Student: Which surface of this YdcF family protein, from a Candidatus Woesearchaeota archaeon, does the 65-residue minibinder cover?

The target is: MERSELKGFTTGILLGGGIIDGKLSKRSRQRANLAYNLLREDILDTLVLSGKYAIDEVSEKTEAELLQKFLVDRGVKERQLILEAESRDTLESAVYCKELFVSKALNRKIVLITSDYHVRRAMEIFKYVFGTDYIFVGVGCKSSRLLKRFRKIIEYFKKRKVMKFLKAFSRGNHRKIKLFLRK

The starting binder is: MLTPAQRRELEARAEALRRAYGDDVRVELPLPSEGGPLDVIVYAGNPTPEIVEAAIATQAALRRR

Here is the predicted structure of the unmutated complex.
């Protein structure tokens, strides 16, 4: 019983943390390394990789593609990996990831992997967009003390803004939310 | 919405996790007035598969009740 309950959270979402000079940022590699260990220990069997471009500029490869390469280079099978390579922010990540979860009938128990300063906002966005049929466990990888302190202020205002926008829609209505992205 | 018994159980599980892993684990509860589902969030200095597995078990146990 306990083992089957643990296996119920066999699908993860790995949020990208940015591209620097065409390569995964340090925080993206930290997130990916945890995801790798979860796959290696058979806690997860499927991982959705989310992110198009980092803050800096257009990259030849999306962050999802760079995360895929990182994992495949370490022996993860491509069939365990699903790419969401269109999102440019966390709200888009939630909407596009939900499209994949619905279209591929993916597991409704999800491990969401990001950084410690971001995990609270990411969880609120994902839970709202996915709706109450989906259950999440959020994991925030450690970031530097200075970055965490600075990011905490930014995250507060970003969360307030995005949740105000989301409240105009019913929970779980990713299709209507999608119509208003990038307006 | 959490019953008082469910909240006490989550708090006990959160305390057990904190005792086992120290500052590497944090469980966050919605405010009583919000009434939303429980969130188990691992705020970890160095998250490991073991810590993640413990968080999953905590979330699954609360959903069964």
């Amino acid at each position: 019983m306990e083992r089957s309950e643990l296996k119920g959270f066999t699908t993860g979402i790995l949020l990208g943390g940015g591209i620097i000079d065409g390569k995964l940022s340090k925080r993206s590699r930290q997130r990916a390394n945890l995801a790798y260990n979860l796959l290696r220990e058979d806690i997860l069997d499927t991982l959705v990789l989310s992110g198009k471009y980092a803050i800096d500029e257009v990259s030849e490869k999306t962050e999802a593609e760079l995360l895929q390469k990182f994992l495949v280079d370490r022996g993860v099978k491509e069939r365990q990996l699903i790419l969401e390579a269109e999102s440019r922010d966390t709200l888009e990540s939630a909407v596009y990831c939900k499209e994949l979860f619905v279209s591929k009938a993916l597991n409704r128990k999800i491990v969401l992997i990001t950084s410690d300063y971001h995990v609270r906002r990411a969880m609120e966005i994902f839970k709202y967009v996915f709706g109450t049929d989906y259950i999440f466990v959020g994991v925030g990888c450690k970031s530097s003390r200075l970055l965490k302190r600075f990011r905490k202020i930014i995250e507060y205002f970003k969360k307030r803004k995005v949740m105000k926008f989301l409240k105009a829609f019913s929970r779980g209505n990713h299709r209507k939310i999608k119509l208003f992205l990038r307006k | 919405m959490l019953t008082p018994a469910q909240r006490r159980e989550l708090e006990a599980r959160a305390e057990a996790l904190r005792r086992a892993y120290g500052d590497d684990v944090r469980v966050e509860l919605p405010l009583p007035s919000e009434g939303g589902p429980l969130d188990v969030i691992v705020y970890a200095g160095n998250p490991t598969p073991e810590i993640v597995e413990a968080a999953i078990a905590t979330q699954a146990a609360l959903r069964r009740r």

Tutor: It covers an exposed strand edge and the helices on either side. The binder's second strand pairs with the target's backbone from Gly138 to Lys142. Its second helix lies over a hydrophobic patch including target Phe9, Leu38 and Val139, while its strands face target Arg120, Met123 and Lys127. All the structures and effects here are computed predictions, judged at the interface, not measurements.

Student: Does binding survive Arg65→Ala intact?

Tutor: Yes, intact, according to the prediction. This is the binder's last residue, and neither side chain holds a steady contact with the target. Binder Pro37 picks up target Thr132, with no evident benefit. The starting design remains the incumbent, our best so far.

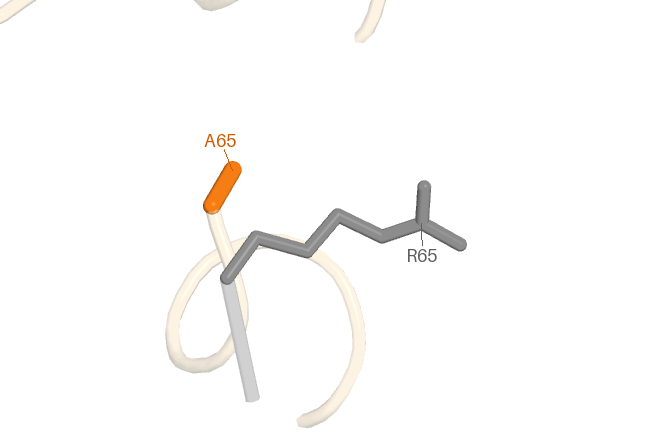
Arg65→Ala has no target residue near enough to draw; close-ups show old side chains in gray, new ones in orange and target residues in blue. Only one of the repeated predictions is pictured each time, with dashes for its possible hydrogen bonds; the text goes by what most predictions agree on, which may be fewer bonds.

Student: Does Glu28→Asp + Glu53→Asp favour binding or disfavour it?

Tutor: Neither, it seems from the modelling. Both swaps shorten an acid by one carbon. On the binder's first strand, Asp28 still forms the salt bridge with target Arg120. On its second helix, Glu53 lay against target Leu6 and Ile43, whereas Asp53 only grazes Ile43. The incumbent stays.

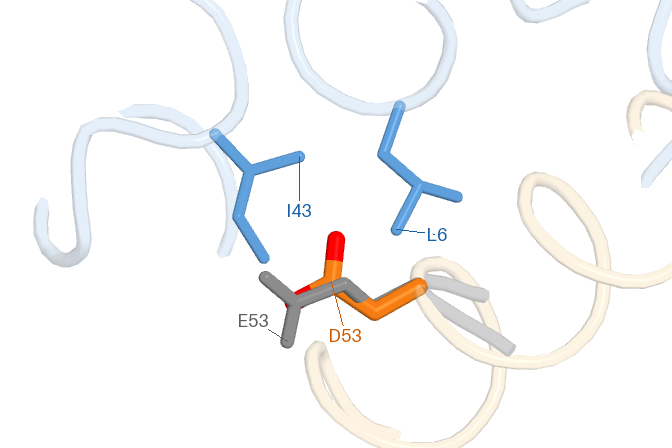
Glu53→Asp is shown with target Leu6 and Ile43.

Student: What is your verdict on Ile56→Tyr + Arg64→His: a help, a hindrance, or neither?

Tutor: A predicted hindrance, so both are dropped. In the second helix, Ile56 nestles among target Leu6, Phe9 and Val111. Tyrosine trades Val111 for a hydrogen bond to target Lys109, and the binder shifts, losing contacts that include Ala44's backbone bond to target Lys142. The ring may be too bulky here. Position 64 has no steady contact either way, though its share is not isolated.

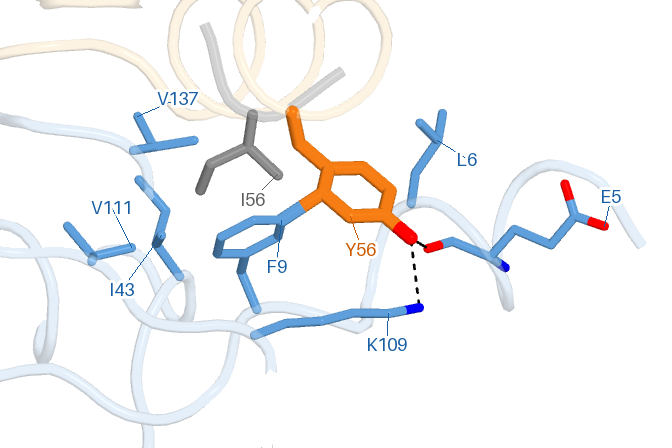
Ile56→Tyr is shown with nearby target residues, including Leu6, Phe9, Lys109 and Val111.

Student: Does binding come through Ala57→Pro + Arg64→His intact?

Tutor: No, it is predicted to weaken, and the incumbent stands. Ala57 only brushed target Leu6, and the mutant has no reliable placement from which to read new contacts. Proline lacks the backbone hydrogen that a helix needs, so it may disrupt the second helix. However, His64 appears in this mutant and the previous one, so I cannot clear it.

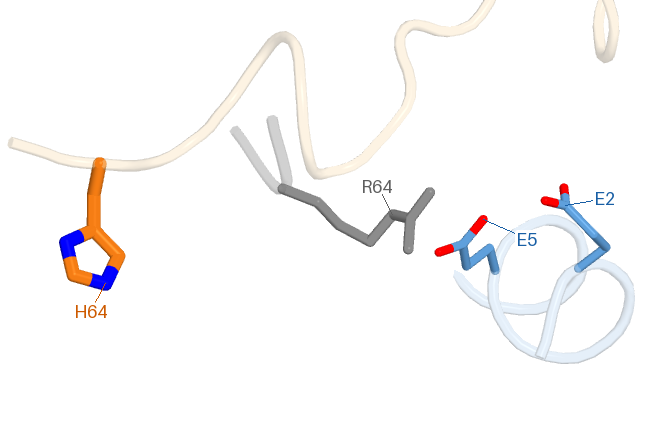
Arg64→His is shown near target Glu2 and Glu5, with the mutant laid onto the earlier design's pose.

Student: Is Gln59→Leu + Ala60→Glu favourable or unfavourable?

Tutor: Favourable in the prediction, and this mutant becomes the incumbent. Both sit late in the second helix. Gln59 touched target Phe9, Ile135 and Val137 and hydrogen-bonded to the backbone of Phe136; leucine keeps only Phe9. Ala60 just skimmed target Glu5, but glutamate reaches Phe9 and forms a salt bridge with Lys109. A greasy neighbour for the aromatic ring and a new charge pair could each contribute.

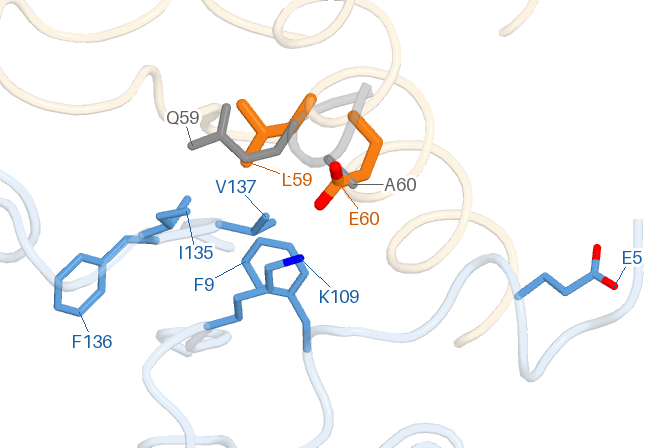
Gln59→Leu + Ala60→Glu is shown with target residues including Phe9, Lys109 and Phe136.

Student: Would Pro30→Leu + Gly45→Pro help, hinder, or do neither?

Tutor: It is expected to help, and both swaps carry forward. Pro30, on the first strand, had no steady partner, while leucine lies across target Arg120, Met123 and Lys127, whose long side chains offer hydrocarbon surface. In the loop after the second strand, proline rests against target Lys142, which glycine hardly reached, and may stiffen the turn. Elsewhere, binder Ser33 and Pro37 gain hydrogen bonds to target Arg171 and Lys127, while binder Asp24 loses a salt bridge with Lys142. Neither swap can take sole credit.

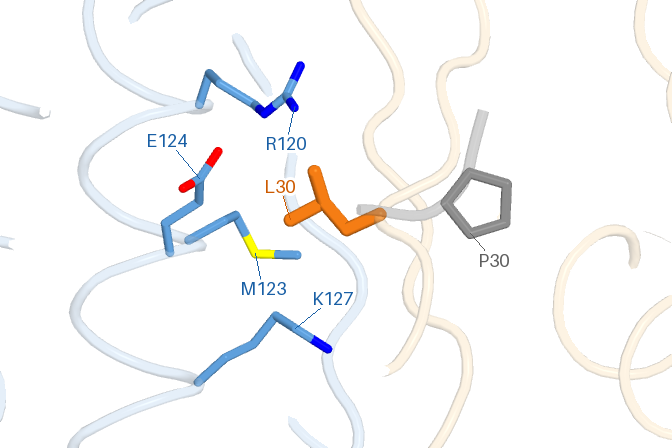
Pro30→Leu is shown with target Arg120, Met123, Glu124 and Lys127.

Student: Does binding survive Asp39→Ser?

Tutor: Yes, and the predicted binding improves, making this the incumbent. On the second strand, Asp39 had a salt bridge with target Lys127 and a hydrogen bond to the backbone of Phe136. Serine gives up both, but hydrogen-bonds to Lys127 and still touches Phe136. Binder Leu59 also gains target Val137. Perhaps a small neutral group costs less to shield from water than a carboxylate, even one paired with lysine.

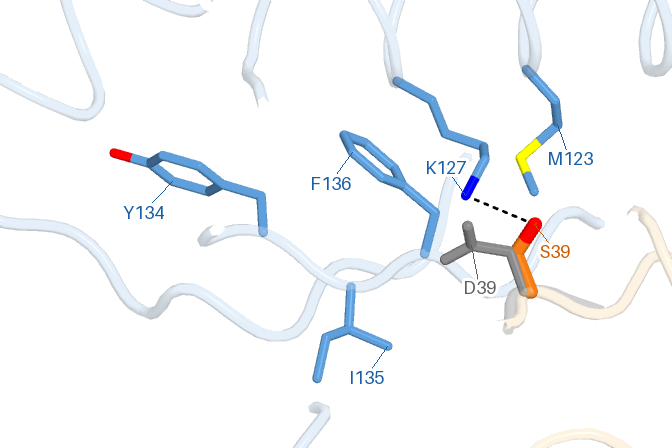
Asp39→Ser is shown with target residues including Met123, Lys127 and Phe136.

Student: Which way does Leu38→Asp + Ser39→Asp move binding?

Tutor: Sharply down, in the prediction, so the incumbent holds. Asp39 recovers its old bonds. In the preceding loop, Leu38 lightly touched target Lys127 and Ile135, and aspartate keeps only the faint Ile135 contact. Binder Pro37 loses its backbone bond to Lys127, and binder Val42 and Ile56 lose target Val139 and Val137. Restoring Asp39 undoes the previous gain, but the size of the drop suggests that Asp38 adds harm, perhaps by unsettling the loop.

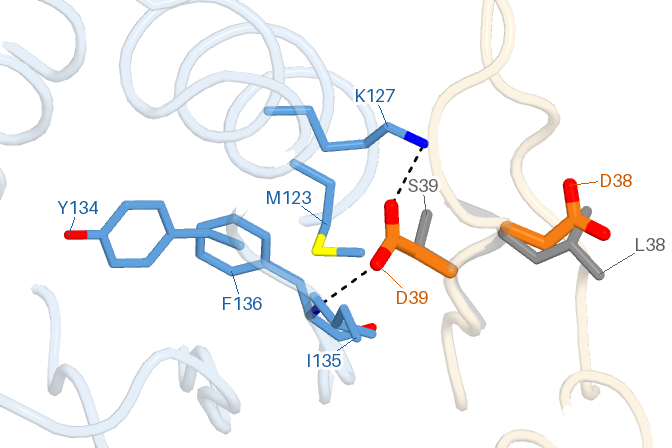
Leu38→Asp + Ser39→Asp is shown with target residues including Lys127, Ile135 and Phe136.

Student: And Leu29→Ala: help, hindrance, or neither?

Tutor: A help, as computed, and it becomes the incumbent. Neither side chain at this first-strand position steadily touches the target. The only new proximity puts binder Glu50 near target Glu41, a like-charge pairing, so the contacts do not explain the gain.

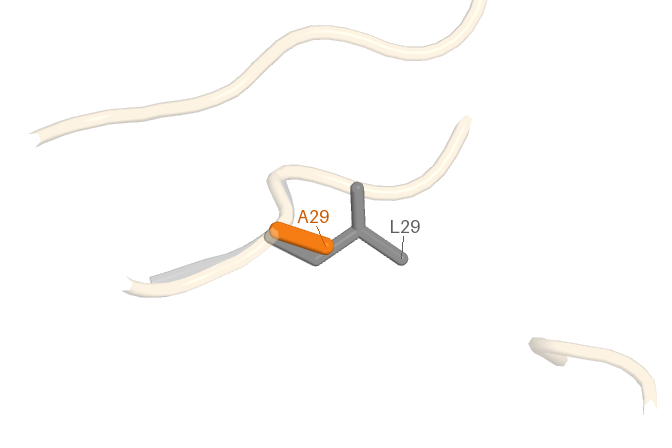
Leu29→Ala is shown with no target residue close enough to draw.

Student: Is binding still intact after Leu30→Gln + Glu50→Ala?

Tutor: Yes, it is predicted to stay about level. Glutamine exchanges leucine's broad contact with target Arg120, Met123, Glu124 and Lys127 for a hydrogen bond to Lys127, and binder Pro37 loses its own bond to that lysine. Alanine removes the second helix's like-charge pairing with target Glu41. The effects could cancel, or both could be small. Neither swap is kept.

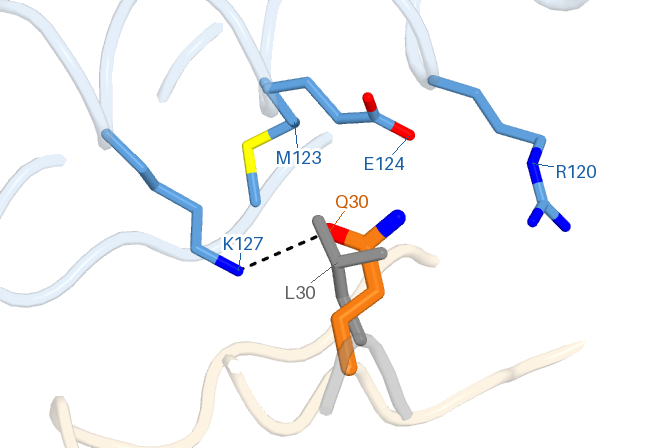
Leu30→Gln is shown with target Arg120, Met123, Glu124 and Lys127.

Student: Does Arg63→Ala favour or disfavour binding?

Tutor: Neither, the modelling suggests. Near the end of the second helix, Arg63 makes only glancing contact with target Ile135 in the incumbent, and alanine makes no steady contact. There was apparently little to lose. Arginine stays.

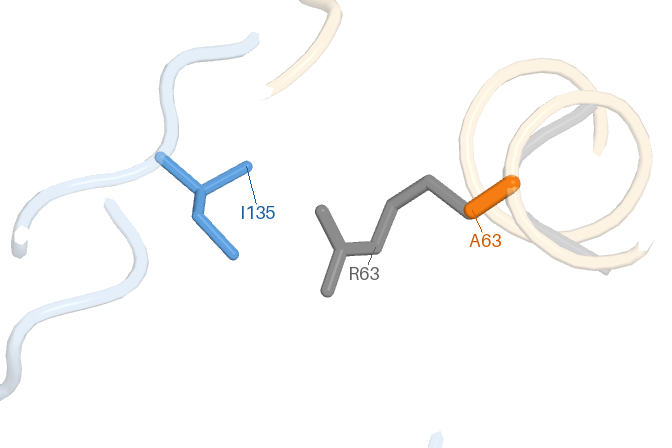
Arg63→Ala is shown with target Ile135.

Student: What is the verdict on Pro45→Glu?

Tutor: Neither help nor hindrance is predicted, so proline remains. Glutamate keeps the loop's contact with target Lys142 and adds a salt bridge, while binder Pro47 loses target Val139. A charge pair may gain little when it competes with water, and that lost contact could offset it.

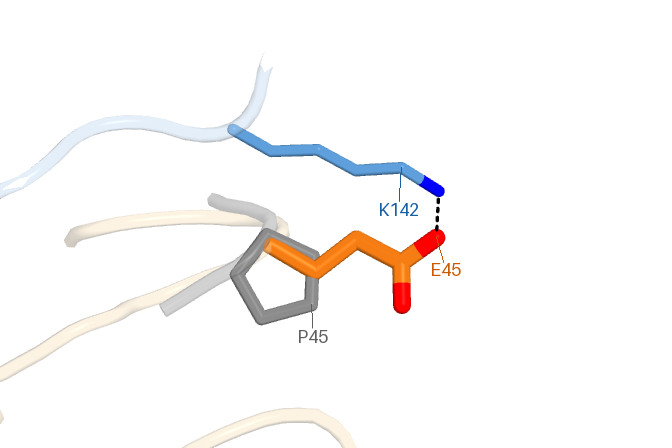
Pro45→Glu is shown with target Lys142.

Student: Does binding withstand Leu30→Ile?

Tutor: Yes, with about the same predicted binding. Isoleucine branches closer to the backbone and, of leucine's partners, keeps only target Met123. Binder Ile41 gains contact with target Gly138. Leucine is retained, though its wider coverage seems dispensable.

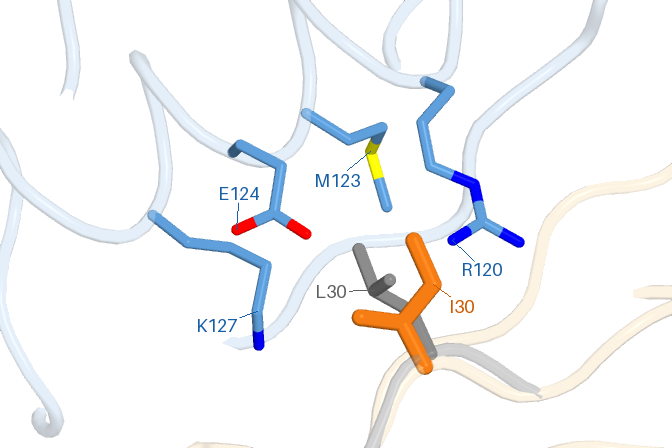
Leu30→Ile is shown with target Arg120, Met123, Glu124 and Lys127.

Student: Is Leu30→Phe favoured or disfavoured?

Tutor: Neither, by the prediction, and the incumbent is unchanged. The ring covers the same target residues as leucine. Binder Ser33 gains hydrogen bonds to target Glu124, while binder Ser39 and Val52 lose target Phe136 and Val139. This face of the target helix appears to accept extra bulk without rewarding it.

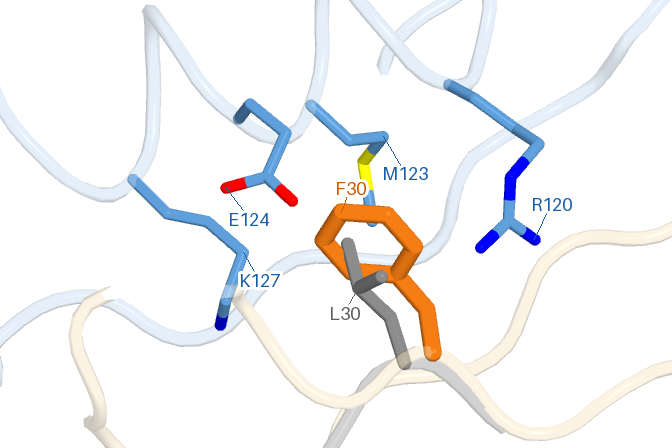
Leu30→Phe is shown with target Arg120, Met123, Glu124 and Lys127.

Student: Does Val40→Phe help, hinder, or neither?

Tutor: It is predicted to hinder, so valine stays. This second-strand residue bonds backbone to backbone with target Gly138. Phenylalanine keeps that bond and adds one to target Phe136, while binder Arg63 comes near the similarly charged target Lys109. The contacts do not clearly explain the loss. Valine suits strands well, and a large ring might crowd the binder's own fold.

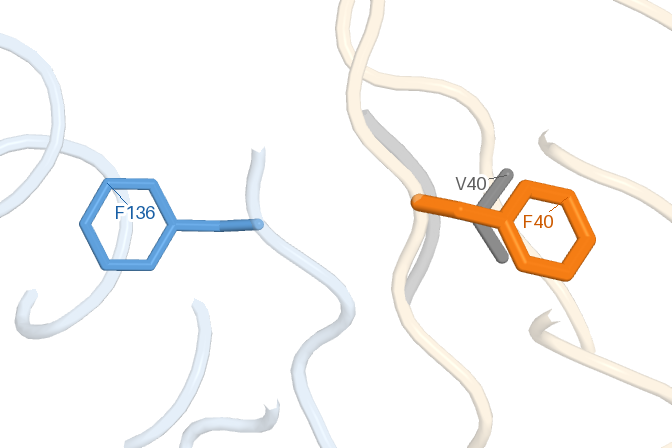
Val40→Phe is shown with target Phe136.

Student: Does binding survive Pro45→Gln?

Tutor: Yes, essentially intact in the prediction, and the incumbent stands. Glutamine leans on target Lys142 as proline does, and binder Pro47 again loses target Val139. With glutamate also level, neither a ring nor a charge seems required at this loop position.

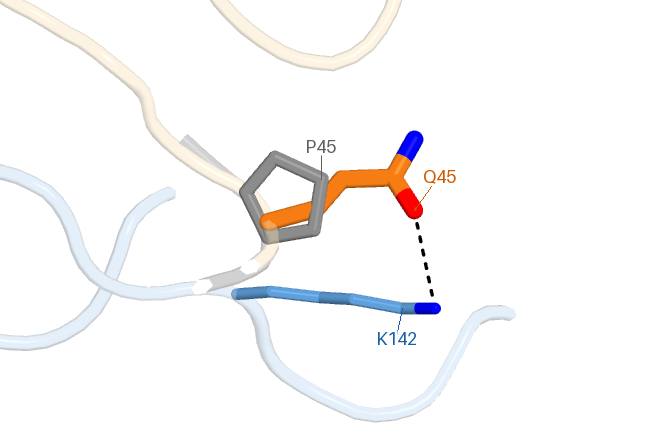
Pro45→Gln is shown with target Lys142.

Student: Which design is best overall?

Tutor: The one carrying Leu29→Ala + Pro30→Leu + Asp39→Ser + Gly45→Pro + Gln59→Leu + Ala60→Glu. Its predicted binding is far better than the starting design's and its interface is confidently modelled, though whether it really binds is unknown.

Its sequence is: MLTPAQRRELEARAEALRRAYGDDVRVEALLPSEGGPLSVIVYAPNPTPEIVEAAIATLEALRRR

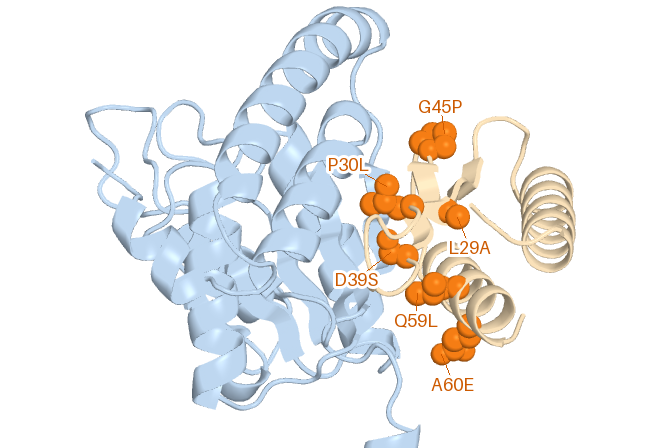
The whole final complex is shown with the target in pale blue, the binder in pale orange and side chains that differ from the start as orange spheres.

Student: So what does this target want from a binder?

Tutor: The predictions favour a strand whose backbone, at binder Val40, Val42 and Ala44, pairs with target Gly138, Gly140 and Lys142, with binder Ile41 and Tyr43 covering target Val119. Alongside, binder Pro47, Pro49, Val52, Ile56 and Leu59 lay compact hydrophobic side chains over target Phe9, Leu34, Leu38, Val137 and Val139.

Facing target Arg120, either acid serves at binder position 28. Beside target Lys127, serine is preferred to aspartate at binder position 39. Alanine beats leucine at binder position 29, for unclear reasons. Binder positions 30 and 45 touch the target but accept varied side chains. Glu60 arrived with a gain, though its salt bridge is not among the final design's contacts.

The predictions argue against phenylalanine at binder position 40. Less certainly, since each came with another swap, they also argue against tyrosine at 56, proline at 57, aspartate at 38 and possibly histidine at 64. An added salt bridge or hydrogen bond is not enough on its own to improve predicted binding.